# Changing a minibinder against a Variovorax ferredoxin

The target is the non-heme iron oxygenase ferredoxin subunit from Variovorax.

Target sequence: MTVRLCQWSDVLEGIPLRVVGPRSRQLAVFRVGEEVYVTEAACTHGRAWLTEGGQQGHHVHCPLHGGVFDVRTGASVSPPCTVALRTYRARVEAGFVNLAAEPTETR

Starting binder sequence: GSERYKRYERAVRAFEKMAEYYASKLRALYDEYNDLDGDDDDDAARRRRTIRRWYRRHLRRYRAFLRQYRRMRRILRRLA

All structures here are computed rather than measured, as is every verdict on whether a change strengthens binding, weakens it or leaves it alone.

## Helix 2 and the target's Gly54–Gln56 loop

What happens with glutamine in place of the binder's Tyr21 and tyrosine in place of Phe65? In the starting design, the first parent, Tyr21 lies against target His65 and Gly66 and hydrogen-bonds to the His65 backbone. Phe65 rests on target Gly54, Gln56 and His61.

Prediction: Binding is essentially unchanged, and the parent stays. Gln21 bonds to the backbone of target Pro63, while Tyr65 adds hydrogen bonds to target His61 and the Gly54 and Gln55 backbone. These gains may offset the lost packing at position 21.

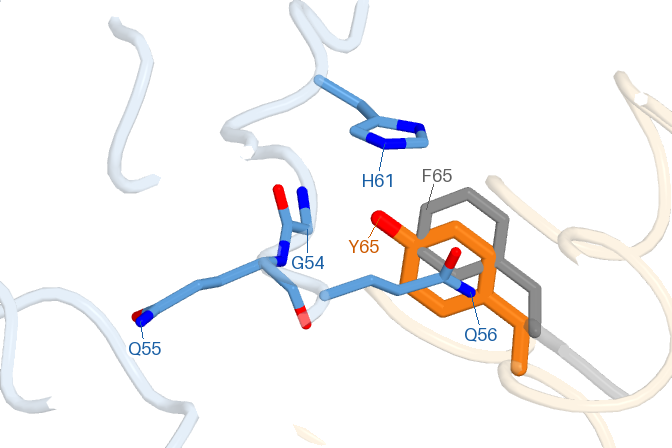
Tyrosine in place of Phe65 beside target Gly54, Gln55, Gln56 and His61, with the old side chain gray, the new one orange and target residues blue. Dashes in these pictures mark polar contacts in a single prediction; a bond that most other predictions lack is treated as absent in the text.

How does the binder fare with leucine in place of Ala64, which touches target Gln56, and histidine in place of Phe65?

Prediction: The modelled interaction gets much weaker, with no reliable placement on the target. Leucine may crowd the loop, or histidine may be too polar to replace the phenyl ring.

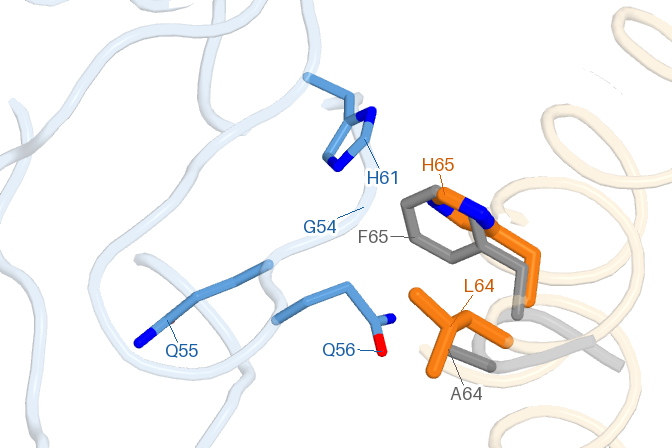
Histidine in place of Phe65 and leucine in place of Ala64, near target Gly54, Gln55, Gln56 and His61.

What if tyrosine in place of Phe65 comes with valine in place of Arg4, which grazes target Ser9 and Leu12?

Prediction: The effect is negative. Val4 makes no lasting contact, and Tyr65 again bonds to the target's loop backbone, though not to His61. Both Tyr65 mutants also lose the bond from binder Arg57 to the backbone of target Val77, so the hydroxyl may bring little net benefit.

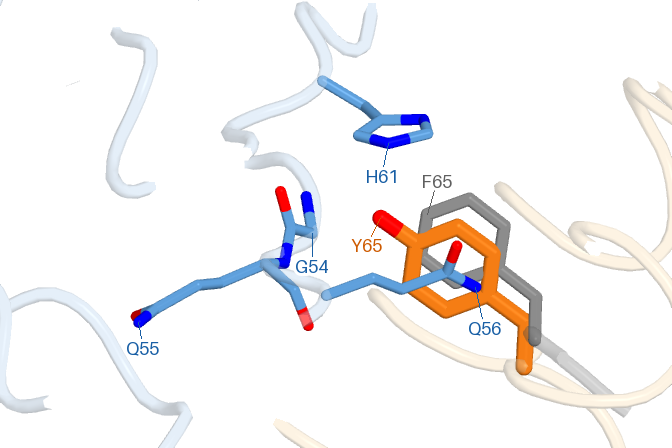
Tyrosine in place of Phe65, with target Gly54, Gln55, Gln56 and His61.

## Around the target's His61 and His65

What comes of glutamate in place of Lys25 and tyrosine in place of Arg61? Lys25 has no regular partner. Arg61 lies on target His61, and its backbone bonds to target Gln56.

Prediction: The pair is predicted to boost binding, and this mutant becomes the parent. Tyr61 keeps those contacts and also reaches target Val68, a nonpolar surface that plausibly suits a ring better than a charge. Glu25 has no steady contact here. Elsewhere, binder Lys17 meets target Pro63, and binder Tyr22 bonds to the backbone of target Gly66.

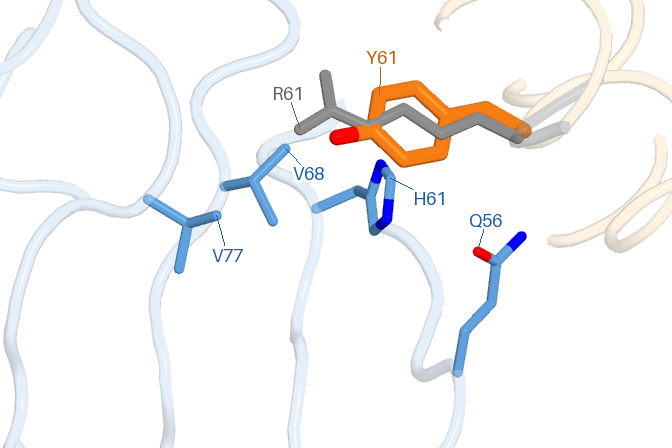
Tyrosine in place of Arg61, with target Gln56, His61, Val68 and Val77.

What about phenylalanine in place of Arg7, alanine in place of Tyr21 and lysine in place of Phe65? Arg7 bonds to the backbone of target Asp10 and touches target Leu12, while the two rings cover the target's histidines.

Prediction: This is expected to be a far weaker binder, and it finds no convincing position on the target. Three separate contact points are altered at once, so the blame cannot be divided.

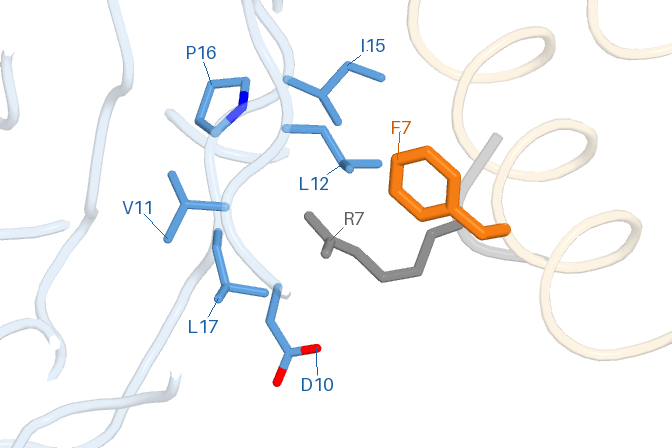
Phenylalanine in place of Arg7, laid onto the parent's pose near target Asp10, Leu12, Ile15 and Leu17.

How does helix 1 respond to isoleucine in place of Ala14, tyrosine in place of Phe15 and valine in place of Tyr21? Ala14 only brushes target Glu52 and Gly53, Phe15 brushes target Gly14, and Tyr21 covers target His65 and Gly66.

Prediction: Binding is improved, and all three changes are carried forward. Ile14 fills the space against target Glu52 and Gly53, Tyr15 bonds to the backbone of target Gly14, and Val21 still touches target His65. The binder's Glu25 now hydrogen-bonds to that histidine, perhaps because the smaller valine leaves room.

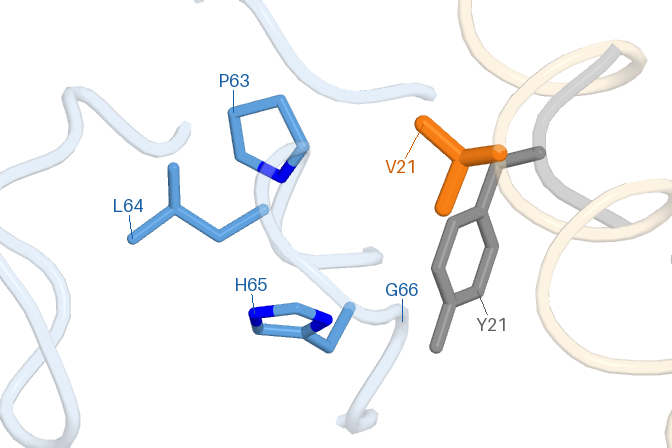
Valine in place of Tyr21, with target Pro63, Leu64, His65 and Gly66.

Does it matter if arginine stands in place of Lys6 and alanine in place of Glu16, two binder residues with no steady hold on the target?

Prediction: The modelled interaction stays about level, and the parent is retained. Neither new side chain engages the target, which probably explains the tolerance.

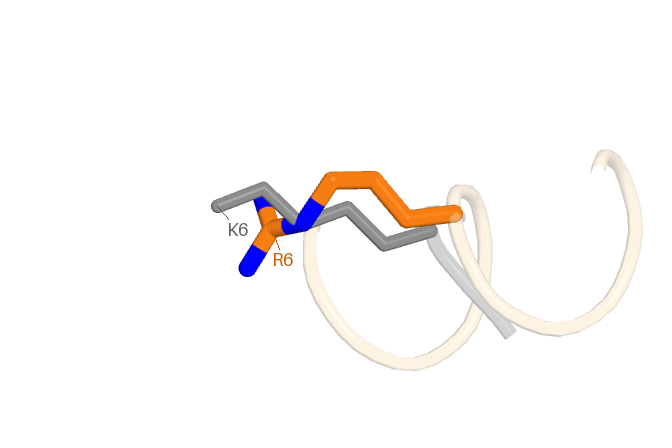
Arginine in place of Lys6, with no target residue near enough to draw.

What follows from arginine in place of Glu3 and leucine in place of Tyr22? Glu3 is unpartnered, whereas Tyr22 bonds to target His61 and lies against it and Gly66.

Prediction: Binding is sharply reduced. Neither new residue holds the target, and binder Val21 and Glu25 lose their packing and hydrogen bond, respectively, with target His65. New contacts elsewhere do not compensate. Leucine has neither a flat ring nor a hydroxyl, making it the likelier cause.

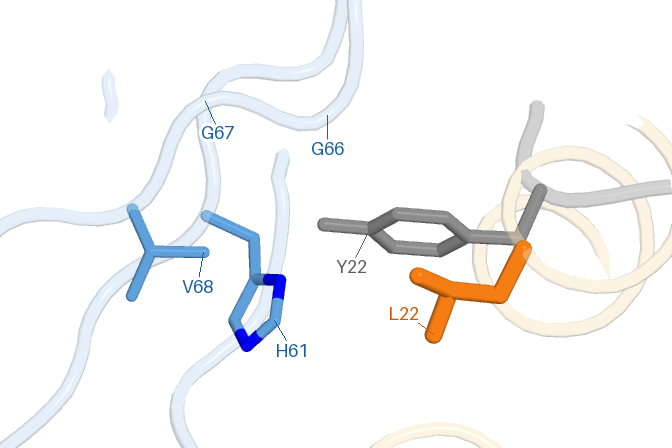
Leucine in place of Tyr22, with target His61, Gly66, Gly67 and Val68.

What is the effect of serine in place of Glu25, the partner of target His65, and phenylalanine in place of Tyr61, which covers target His61 and Val68?

Prediction: The modelled interaction gets weaker. Phe61 keeps the ring contacts, but Ser25 no longer reaches target His65, and binder Val21 leaves it too. Serine's short reach is the more visible explanation.

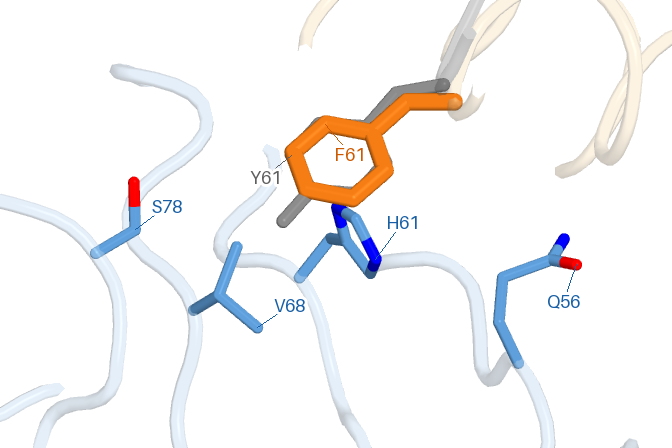
Phenylalanine in place of Tyr61, with target Gln56, His61, Val68 and Ser78.

## Toward the ends of the helices

What about arginine in place of Glu3, this time with lysine in place of Glu9? Neither glutamate keeps up a contact with the target.

Prediction: Binding is about the same, so the parent stands. Arg3 forms a salt bridge with target Asp10, while Lys9 stays free. An exposed charge pair competes with water and may add little. The result also points to the loss of binder Tyr22 as the earlier problem.

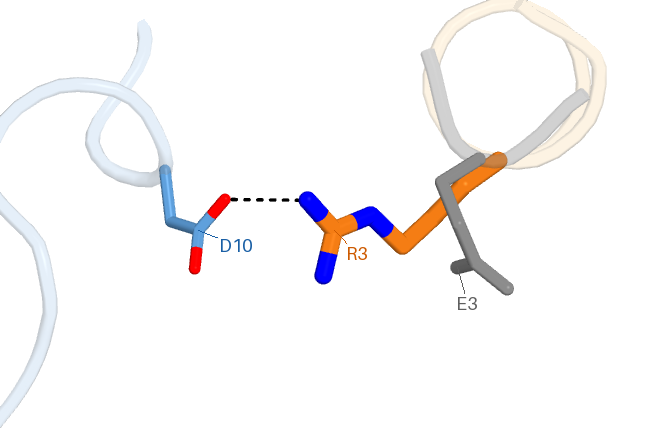
Arginine in place of Glu3, with target Asp10.

What do methionine in place of Leu26 and glycine in place of Arg71 do, given that neither original residue steadily touches the target?

Prediction: The effect is positive, and this mutant is the new parent. Neither new residue engages the target, and binder Tyr15 loses its bond to target Gly14. The contacts do not explain the gain.

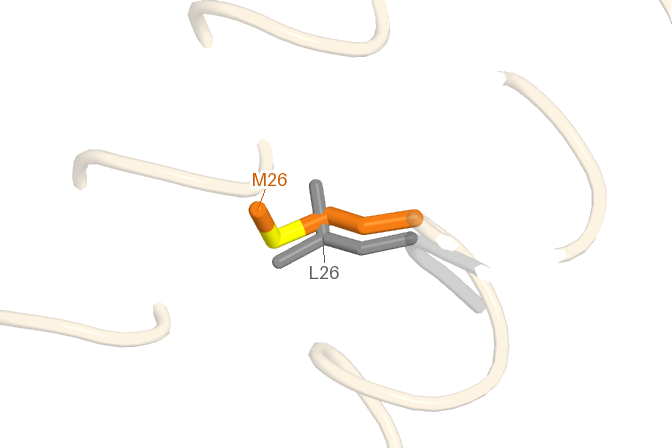
Methionine in place of Leu26, with no target residue close enough to show.

## The middle of helix 1

How does the design fare with glutamine in place of Tyr22, which sits on target His61 and Gly66, and valine in place of Arg57, which touches target Ser78?

Prediction: These changes are predicted to diminish binding. Both positions lose contact, and binder Val21 and Glu25 let go of target His65, although binder Tyr15 gains backbone bonds. Since leucine and polar glutamine both fail to stand in for Tyr22, its ring may help seat this stretch of helix.

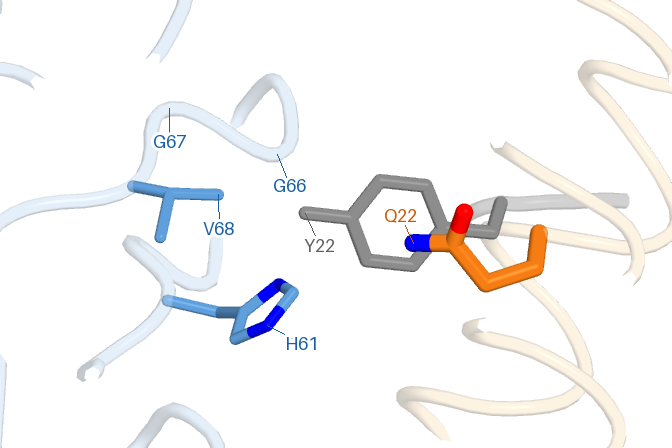
Glutamine in place of Tyr22, with target His61, Gly66, Gly67 and Val68.

What if there is valine in place of both Ile14 and Met18? Ile14 meets target Glu52 and Gly53, and Met18 spans target Gly53, Cys62 and Pro63.

Prediction: The modelled interaction becomes far weaker. Val14 keeps the same partners, but Val18 reaches only target Gly53. Methionine's long, flexible chain probably fills space that valine cannot, and two valines may also destabilize the helix.

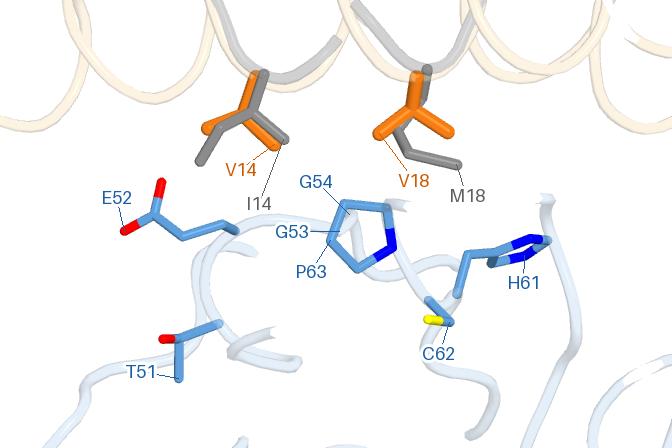
Valine in place of Met18 and Ile14, with target Glu52, Gly53, Cys62 and Pro63.

What results from alanine in place of Ile14, tyrosine in place of Val21 and tryptophan in place of Phe65? The parent's residues contact, in turn, target Glu52 and Gly53, target His65, and target Gly54, Gln56 and His61.

Prediction: A much weaker binder is expected. Trp65 adds target Gln55 and Tyr21 regains its original contacts, but Ala14 scarcely reaches the target and binder Glu25 loses its bond to target His65. This suggests that Ile14 and Val21 mattered in the earlier gain, though tryptophan's bulk could also contribute.

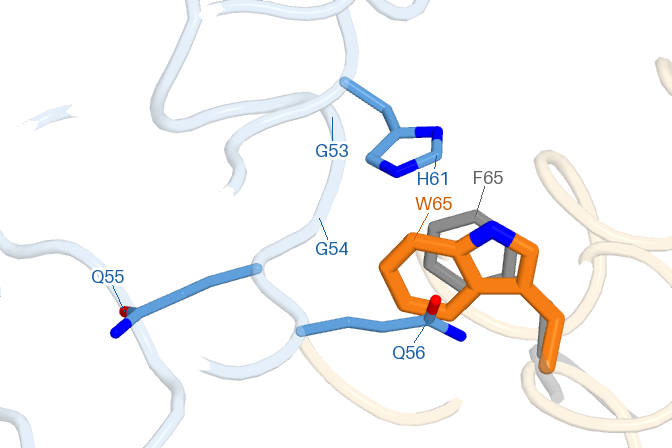
Tryptophan in place of Phe65, with target Gly54, Gln55, Gln56 and His61.

Is anything altered by arginine in place of Lys17 and alanine in place of Met72, which skim target Pro63 and Ile15, respectively?

Prediction: Binding is little changed, and the parent remains. Both faint contacts vanish, while binder Arg10 gains a salt bridge to target Glu52 and a bond to the backbone of target Thr51. These exchanges seem to count for little overall.

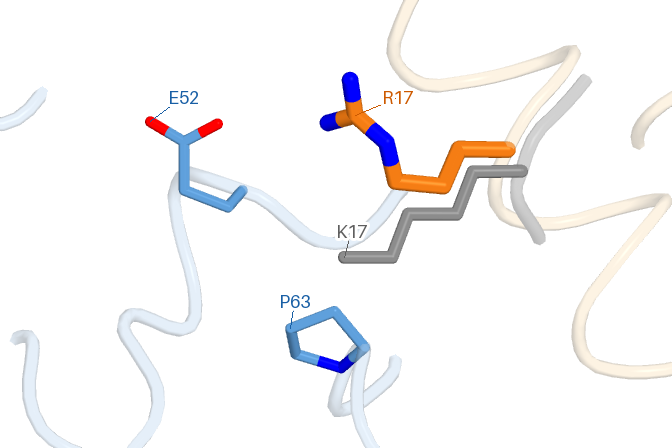
Arginine in place of Lys17, with target Glu52 and Pro63.

What happens with alanine in place of Val21 and lysine in place of Glu25, both of which touch target His65?

Prediction: Binding is reduced. Ala21 loses contact, and Lys25 merely grazes target His65 and Gly66. Lysine cannot accept a hydrogen bond from histidine as glutamate can, which may compound the lost packing.

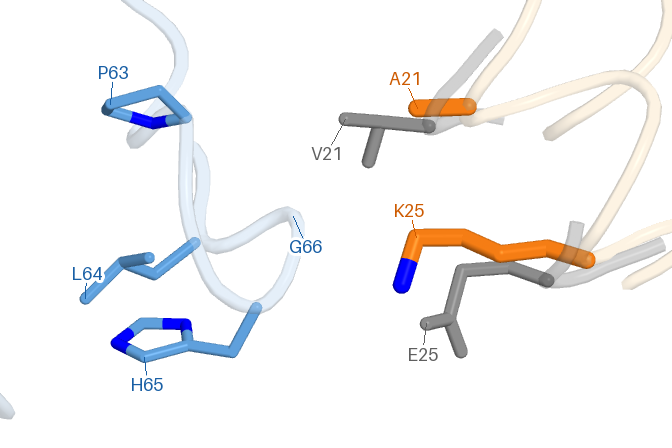
Alanine in place of Val21 and lysine in place of Glu25, with target Pro63, Leu64, His65 and Gly66.

What comes of leucine in place of Ile14, beside target Glu52 and Gly53, and methionine in place of Arg57, beside target Ser78?

Prediction: The effect is negative. Met57 still touches target Ser78, but Leu14 keeps target Glu52 and misses Gly53. Isoleucine branches nearer the backbone and may fit this surface more closely, though losing the charge of Arg57 could matter too.

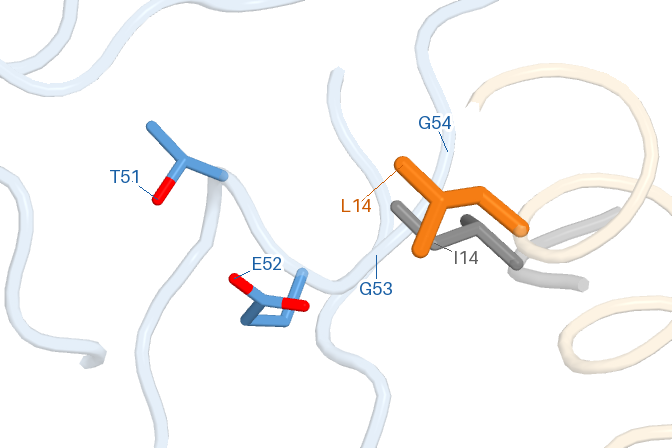
Leucine in place of Ile14, with target Thr51, Glu52, Gly53 and Gly54.

## Helix 1 from the target's Leu12 to its His65

How do methionine in place of Arg7 and arginine in place of Glu25 perform? Arg7 touches target Leu12 and bonds to the backbone of target Asp10 and Ile15. Glu25 bonds to the side chain of target His65.

Prediction: The mutant is expected to be a weaker binder. Met7 keeps the packing but cannot donate those hydrogen bonds. Arg25 still touches target His65 but bonds to its backbone instead. Either change could account for the decline.

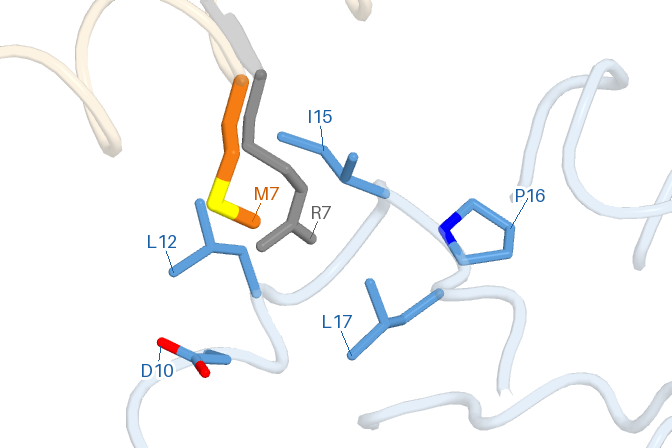
Methionine in place of Arg7, with target Asp10, Leu12, Ile15 and Leu17.

What about phenylalanine in place of Tyr8, aspartate in place of Glu25 and valine in place of Arg57? Tyr8 rests on target Leu12 and Ile15, Glu25 on target His65, and Arg57 on target Ser78.

Prediction: The modelled interaction weakens. Phe8 preserves the packing, but Asp25 hardly reaches target His65 and Val57 loses target Ser78. Aspartate keeps the charge with a shorter chain, so length seems to matter as well.

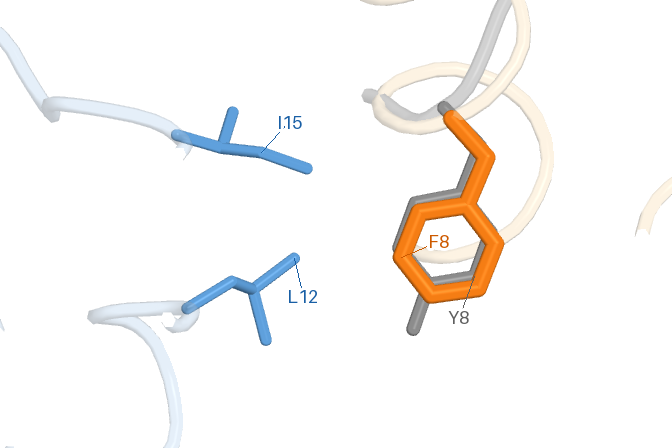
Phenylalanine in place of Tyr8, with target Leu12 and Ile15.

## The whole interface

The best design is the mutant that introduced Met26 and Gly71, and it also carries Ile14, Tyr15, Val21, Glu25 and Tyr61. It is predicted to bind far better than the starting design, with a confidently modelled interface.

Final binder sequence: GSERYKRYERAVRIYEKMAEVYASEMRALYDEYNDLDGDDDDDAARRRRTIRRWYRRHLRYYRAFLRQYRGMRRILRRLA

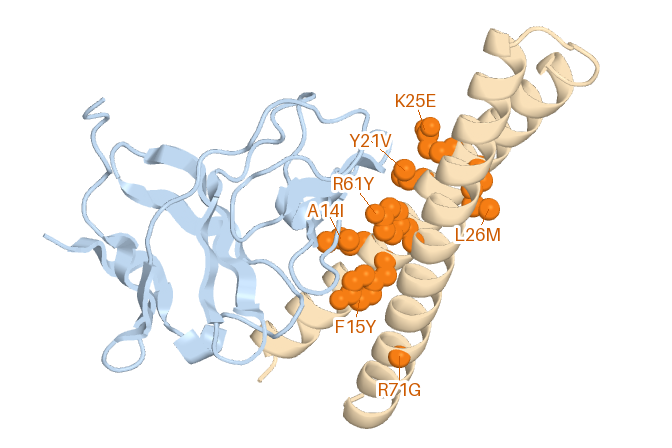
The final complex, with the target pale blue, the binder pale orange and side chains that differ from the start as orange spheres.

What does this target want from a binder? Because the changes came in groups, each preference is an inference.

On helix 1, the predictions favor Arg7 for bonding to the target's backbone, and a ring at position 8 with Ala11 over the target's Leu12–Ile15 patch. They favor isoleucine at 14 against target Glu52 and Gly53, and long Met18 reaching target Cys62 and Pro63. Tyr22 suits target His61 and Gly66, while compact Val21 and long, acidic Glu25 share target His65.

On helix 2, they favor a ring at 61 over target His61 and Val68, and phenylalanine at 65 against the target's Gly54–Gln56 loop, where tyrosine offers no clear advantage. Binder Trp54, Arg57 and Gln68 complete the interface at target Pro79, Ser78 and Gln55–Gln56.

The predictions argue against shortening the side chains at binder positions 14, 18 or 25, making 25 basic, removing the ring at 22, replacing Arg7, or putting histidine, lysine or tryptophan at 65. Extra salt bridges at the rim bring no evident gain in predicted binding.